Interviewer: The target is the putative mRNA interferase YoeB from Caballeronia.

Target sequence: MMARGVKFLMPSWSDYHQWRGSDAKIFEKLTGLINECCRSPFTGTGKPEPLKRERAWSRRIDDRNRLVYGVTDDHLVIVRCRGHYADT

Starting nanobody: QVQLVESGGGLVQAGGSLRLSCAASGFTLSTELMAWFRRAPGKEREFVAYIGLRSGSTEYTDSVKGRFTISRDHAKNTVSLQMNSLRPEDTAVYYCAKMWIEGGKFYIYWGQGTRVTVSA

Backbone model:
Amino acid sequence: MMARGVKFLMPSWSDYHQWRGSDAKIFEKLTGLINECCRSPFTGTGKPEPLKRERAWSRRIDDRNRLVYGVTDDHLVIVRCRGHYADT
Amino acid sequence: QVQLVESGGGLVQAGGSLRLSCAASGFTLSTELMAWFRRAPGKEREFVAYIGLRSGSTEYTDSVKGRFTISRDHAKNTVSLQMNSLRPEDTAVYYCAKMWIEGGKFYIYWGQGTRVTVSA
Repeated sequence: MMARGVKFLMPSWSDYHQWRGSDAKIFEKLTGLINECCRSPFTGTGKPEPLKRERAWSRRIDDRNRLVYGVTDDHLVIVRCRGHYADT
Repeated sequence: QVQLVESGGGLVQAGGSLRLSCAASGFTLSTELMAWFRRAPGKEREFVAYIGLRSGSTEYTDSVKGRFTISRDHAKNTVSLQMNSLRPEDTAVYYCAKMWIEGGKFYIYWGQGTRVTVSA
């Protein structure tokens, strides 16, 4: 069984690196969500939900931060992994 | 341009079957993922099933495993959802979705939906 690859859009790569260097607890949560999304992109932890405006999915990292991602046959696409946005 | 047209919804008795179809027009990419979601009255959309176009991989939400089958006809560029042993809790508007990457950007397109009503 082939696992999905992970692809970071450039803003998200910077956020990922910043978490790795600045907040171990957030980074651990983020990497756990990414791994879970590769296997189960639409169900699971962090209250996965579709975002209308961004046309992507969201999972909760903490009160202030969300993982925003898309899914294709061969990739989990990380759109953002820092901050919270008004979804509409 | 991408368009998705769902069909096959309707009223059916519990225990019955329906087959939904999603006709896609526009370009097709081998890495695209096609999926069905549903929205019950008063609830958010929830995942039902997906199929990867290149891999043929499928996944289903737990509540429909063994009852629903997603499939694709490449020649007709359609994705179908065969729904057997239907239950009243399957009542929802069912949406087809297409997800892909192009030019380094992620895209998703939603169909307008087809209503399924399962009576007790």

All structures and binding outcomes here are computed predictions, not measurements.

What happens with L33E and F106Y together?

Designer: Predicted binding is weaker, so the start remains the reference. There, binder Leu33 rests against target Val71 and Thr72, and binder Phe106 against target Arg55 and Gly70 through Thr72. The mutant has no reliable modelled pose. Burying a charge beside a valine could be costly, but the pair cannot assign blame.

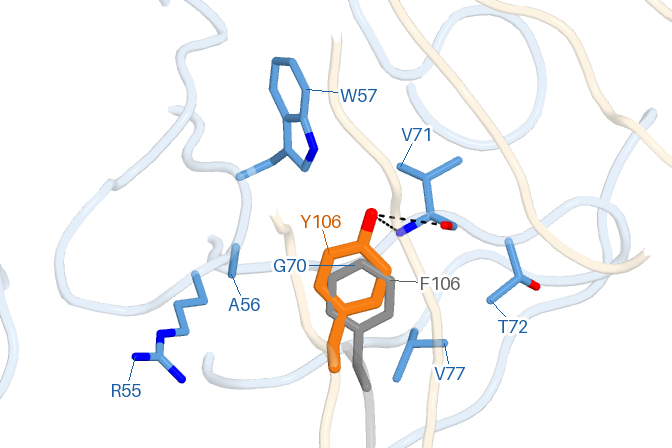
F106Y near target Arg55 and Gly70 through Thr72, with the old side chain gray, the new one orange and target residues blue. The close-ups each come from a single predicted structure, whose polar contacts are dashed; some don't hold up in repeat predictions, and the text doesn't count them.

Interviewer: What about Y50H?

Designer: It is predicted to be neutral, and the reference stays. Histidine keeps the tyrosine's packing against target Phe42 but loses its hydrogen bond to target Arg4. A new bond from binder Glu59 to target Thr43 may compensate.

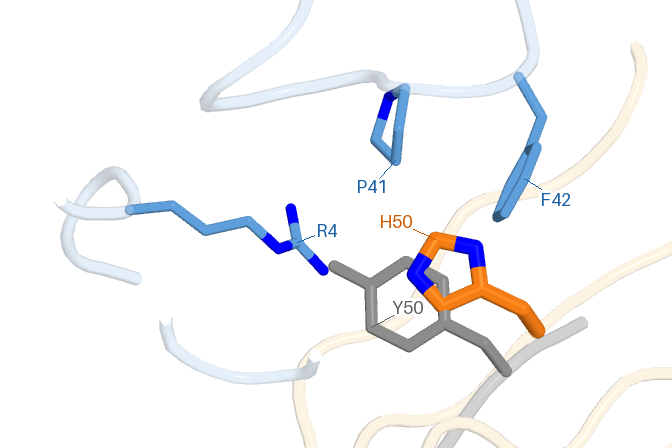
Y50H beside target Arg4, Pro41 and Phe42.

Interviewer: And L53N with M99Y?

Designer: This mutant ranks worse. In the reference, the backbone of binder Leu53 hydrogen-bonds to target Asp73, while binder Met99 touches target Phe42. The mutant cannot be placed with confidence, so contacts do not explain the decline.

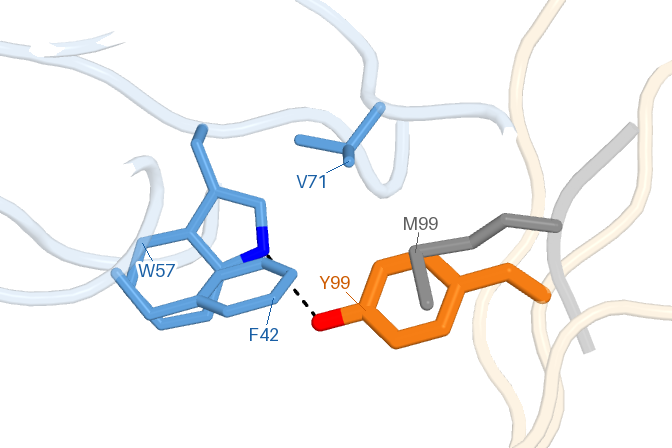
M99Y with target Phe42, Trp57 and Val71.

Interviewer: How does I108Q fare?

Designer: Predicted binding is improved, and this becomes the reference. The CDR3 isoleucine simply lies against target Arg55. Glutamine preserves that packing, adds a backbone hydrogen bond to the arginine and hydrogen-bonds to target Trp57. Binder Tyr109 now meets the arginine too. This patch seems to suit a side chain that can both pack and make polar contacts.

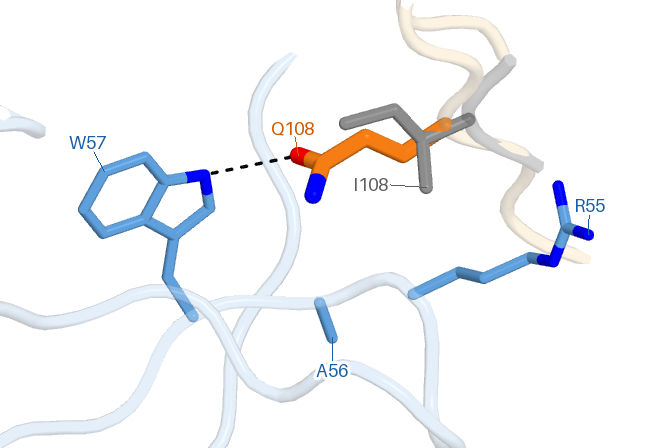
I108Q beside target Arg55, Ala56 and Trp57.

Interviewer: What does F106Y do by itself?

Designer: Predicted affinity increases greatly, and the new reference carries both F106Y and I108Q. The ring still covers target Ala56 and Gly70 through Thr72, but now also reaches target Val77 and hydrogen-bonds to the backbone of target Val71. Tyrosine's hydroxyl probably anchors the ring to that strand. In hindsight, L33E is the likelier culprit in the earlier pair, although the background differs.

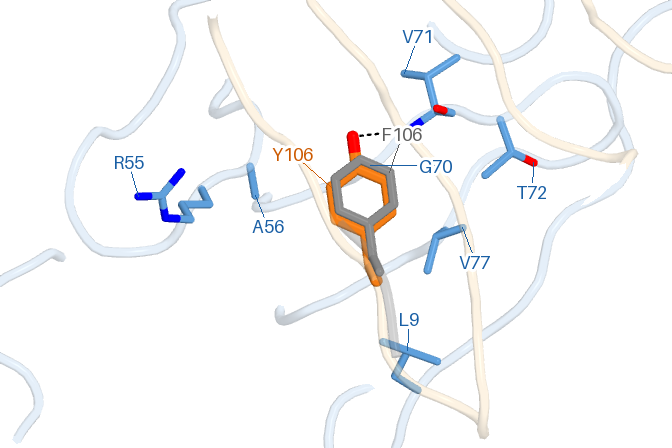
F106Y among target Ala56, Gly70, Val71, Thr72 and Val77.

Interviewer: What about G52Y with G104L?

Designer: Predicted binding is much weaker. Binder Gly52 only grazes target Asp73, as binder Gly104 does target Leu9. The glycines may provide clearance or loop shapes that bulky residues cannot, but without a dependable pose this is conjecture.

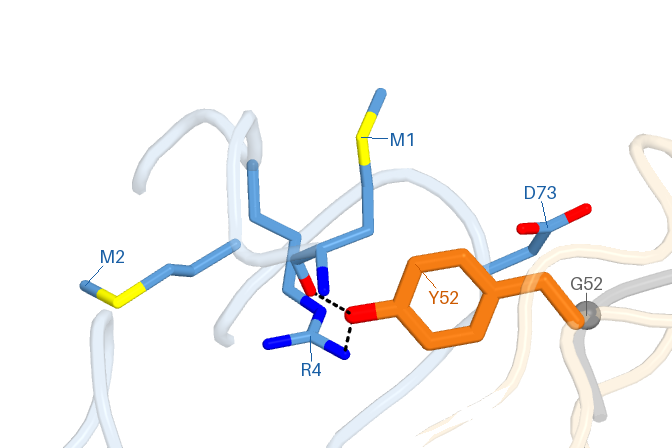
G52Y near target Met1, Met2, Arg4 and Asp73.

Interviewer: And Y106G with Q108L?

Designer: The pair is predicted to be deleterious. Glycine gives up the ring's packing and its bond to target Val71. Leucine retains the backbone bond to target Arg55 and leans on target Trp57, but loses the hydrogen bonds that the reference glutamine makes to that tryptophan and the backbone of target Ala56. Either loss could matter.

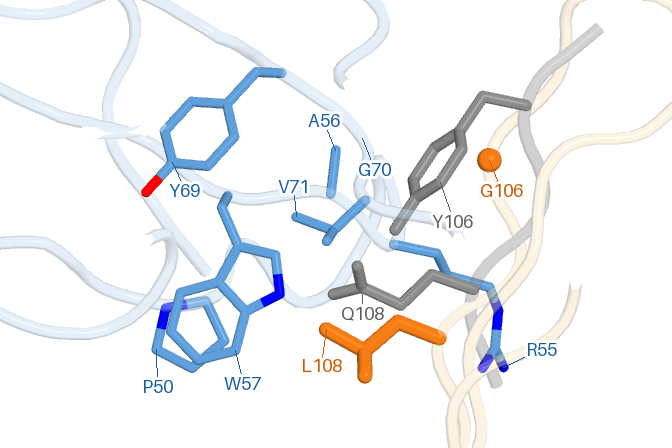
Q108L and Y106G with target Arg55, Ala56, Trp57 and Val71.

Interviewer: How do Y50T and M99E compare with the reference?

Designer: Predicted affinity decreases. Threonine still touches target Phe42 but drops the bond to target Arg4. Glutamate trades methionine's contact with that phenylalanine for hydrogen bonds to target Trp57 and the backbone of target Val71, while binder Tyr106 loses its hold on that valine. The new bonds may not repay burying a charge and disturbing the tyrosine.

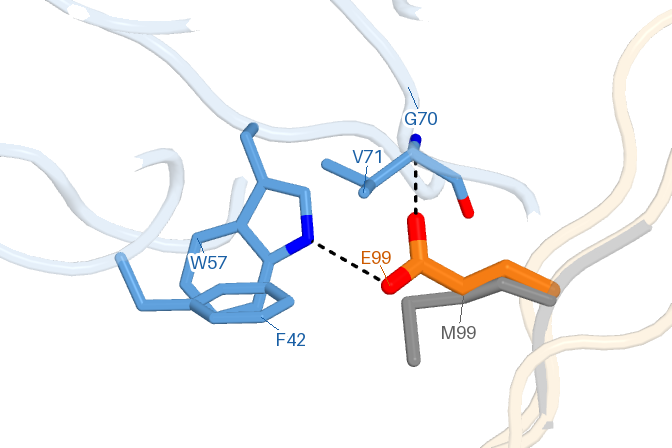
M99E among target Phe42, Trp57, Gly70 and Val71.

Interviewer: What comes of M99F with Q108I?

Designer: It ranks far worse. Phenylalanine meets target Phe42 as methionine does. Isoleucine stays against target Arg55 and Ala56 but makes none of glutamine's hydrogen bonds, and binder Tyr109 and Trp110 lose contact with target Arg55 and Trp57, respectively. The visible damage clusters around binder position 108, though M99F may contribute.

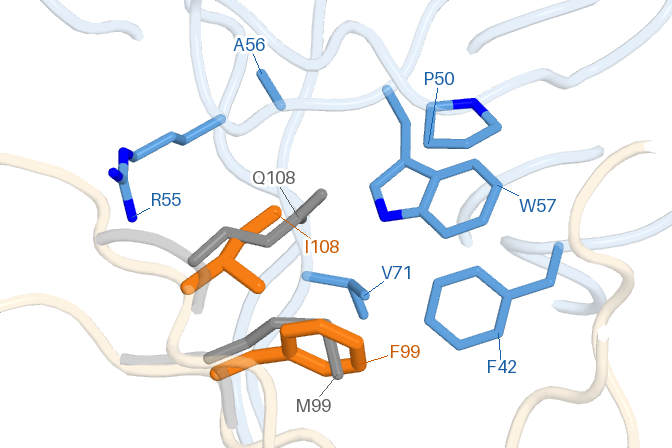
Q108I and M99F near target Phe42, Arg55, Ala56 and Trp57.

Interviewer: And L33F with Q108I?

Designer: Predicted binding is sharply reduced, with no trustworthy pose. In the reference, binder Leu33 nestles among target Phe42, Val71 and Thr72. A rigid ring might crowd that space, while isoleucine lacks glutamine's hydrogen-bonding amide. Their effects cannot be separated here.

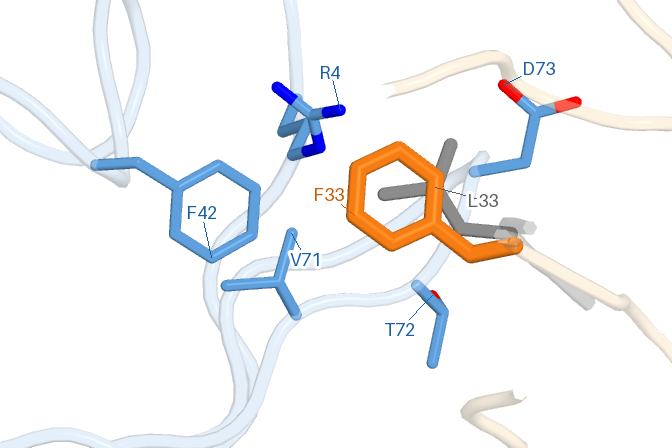
L33F beside target Phe42, Val71 and Thr72.

Interviewer: What does L33A do?

Designer: It is predicted to be strongly deleterious. Alanine reaches target Thr72 but no longer target Phe42 or Val71. Binder Phe37 and Met99 also lose that phenylalanine, and binder Tyr106 stops packing against that valine. The CDR1 leucine appears to hold a hydrophobic cluster together.

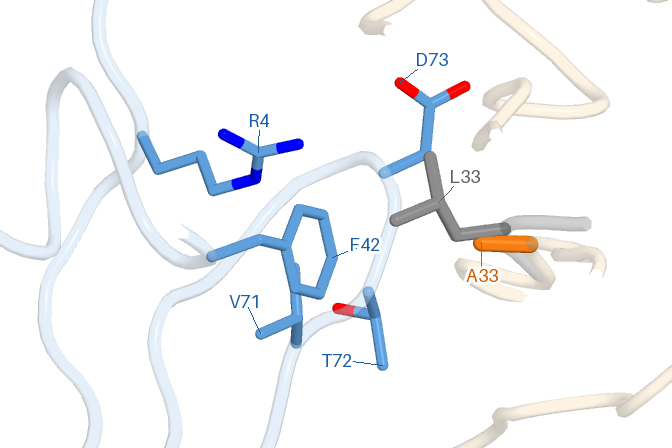
L33A with target Phe42, Val71 and Thr72.

Interviewer: How about Q108S?

Designer: Predicted affinity decreases steeply. Serine hydrogen-bonds with target Arg55, but glutamine's packing and its bonds to target Ala56 and Trp57 disappear. Neighbouring binder Tyr106, Tyr109 and Trp110 shed contacts as well. Polarity alone seems insufficient, and the side chain probably needs glutamine's reach.

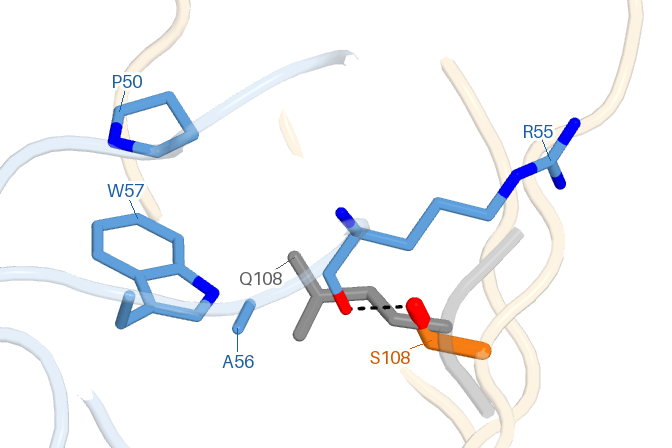
Q108S near target Pro50, Arg55, Ala56 and Trp57.

Interviewer: And L33H with L53V?

Designer: This mutant ranks far worse, and its placement is uncertain. Histidine brings a polar ring into the hydrophobic cluster, and valine, branched close to the main chain, might disturb the backbone bond to target Asp73. Both explanations are tentative.

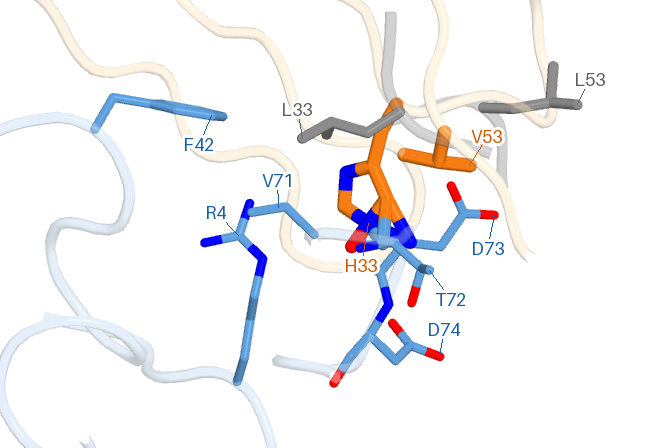
L33H and L53V with target Phe42, Val71, Thr72 and Asp73.

Interviewer: What happens with T31N and E32S?

Designer: Predicted binding is stronger, and both CDR1 substitutions join the reference. Asparagine keeps threonine's backbone-to-backbone bond with target Asp73 but loses its packing against target Asp74. Serine, like the glutamate before it, only brushes target Asp73. No added contact explains the gain. Removing a negative charge near these aspartates may ease repulsion, but neither substitution is assessed alone.

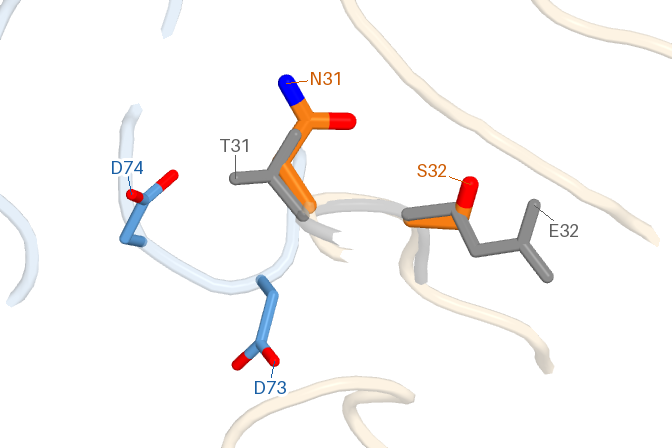
T31N and E32S beside target Asp73 and Asp74.

Interviewer: How does Y106W with Y109D fare?

Designer: Predicted binding is greatly reduced. Tryptophan hydrogen-bonds to the target backbone at Arg55 instead of Val71, and loses target Ala56 and Val77. Aspartate replaces tyrosine's packing against target Arg55 with a salt bridge. Charge pairing can be offset by the cost of shedding water, and here it does not rescue the mutant.

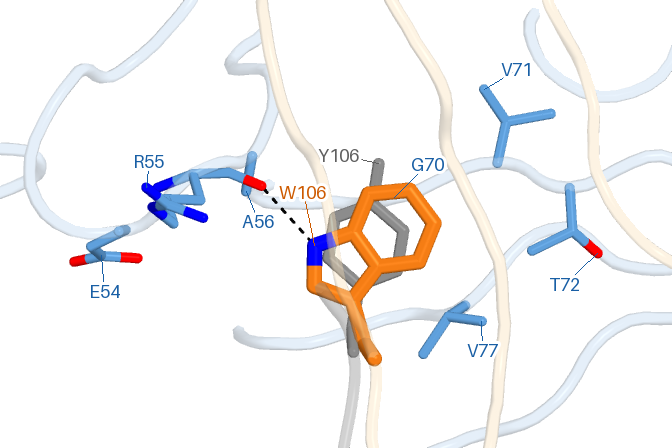
Y106W among target Arg55, Ala56, Val71 and Val77.

Interviewer: And M99F with Y106W?

Designer: The combination ranks far worse. Phenylalanine retains target Phe42, and here tryptophan keeps the bond to target Val71, so that bond is no guarantee. The larger ring loses target Val77, while binder Gln108, Tyr109 and Trp110 each lose some packing. Added bulk at either site may unsettle CDR3.

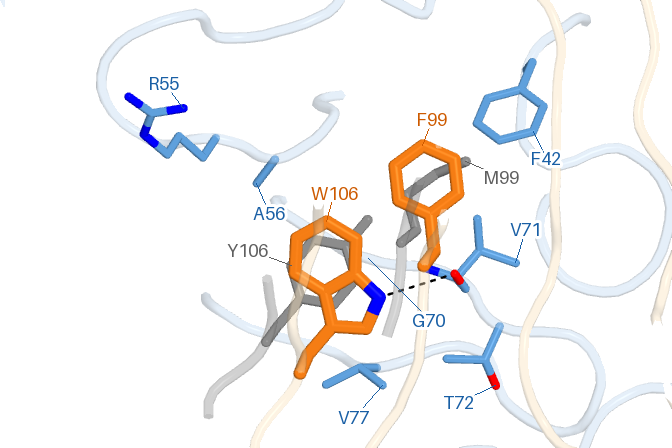
Y106W and M99F with target Phe42, Arg55, Val71 and Val77.

Interviewer: What about G52N?

Designer: Predicted binding is far weaker. Asparagine presses against target Asp73 and hydrogen-bonds to its backbone, and binder Arg54 gains a salt bridge to it. However, binder Leu53 and Arg54 lose their backbone bonds to that aspartate, and binder Tyr50 loses its bond to target Arg4. Glycine probably lets the CDR2 backbone cradle the aspartate, which also fits the G52Y pair.

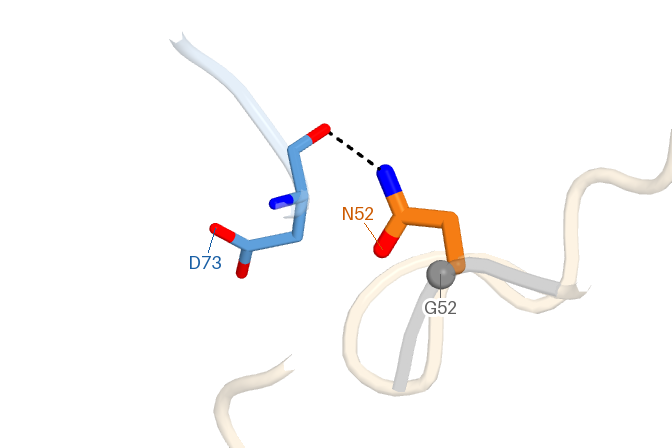
G52N beside target Asp73.

Interviewer: Which design ranks best overall?

Designer: The one carrying T31N, E32S, F106Y and I108Q. It ranks far better than the start, and its interface is predicted with confidence.

Final sequence: QVQLVESGGGLVQAGGSLRLSCAASGFTLSNSLMAWFRRAPGKEREFVAYIGLRSGSTEYTDSVKGRFTISRDHAKNTVSLQMNSLRPEDTAVYYCAKMWIEGGKYYQYWGQGTRVTVSA

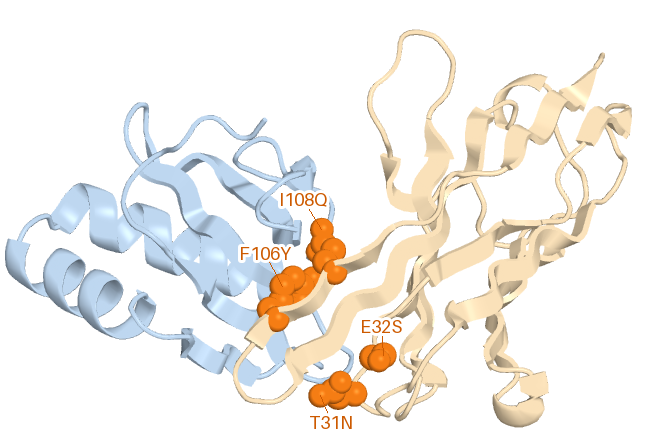
The final complex, with the target pale blue, the binder pale orange and side chains that differ from the start as orange spheres.

Interviewer: What does this target want from a binder?

Designer: The predictions favor CDR3 side chains that combine packing with hydrogen bonding: binder Tyr106 along target Gly70 through Thr72, and binder Gln108 spanning target Arg55 through Trp57. Around target Phe42 they favor a hydrophobic cluster of binder Leu33, Phe37, Phe47, Tyr50 and Met99, with histidine tolerated at 50. Target Asp73 is held by the backbones of binder residues 31 and 53 through 55, with glycine preferred at 52 and the uncharged pair Asn31 and Ser32 nearby.

On the binder, they disfavor shrinking Leu33, adding a side chain at 52, and making 108 short or purely hydrophobic. Charged or aromatic residues at 33 and 99, and glycine or tryptophan at 106, also look unfavorable, though that evidence comes only from paired substitutions.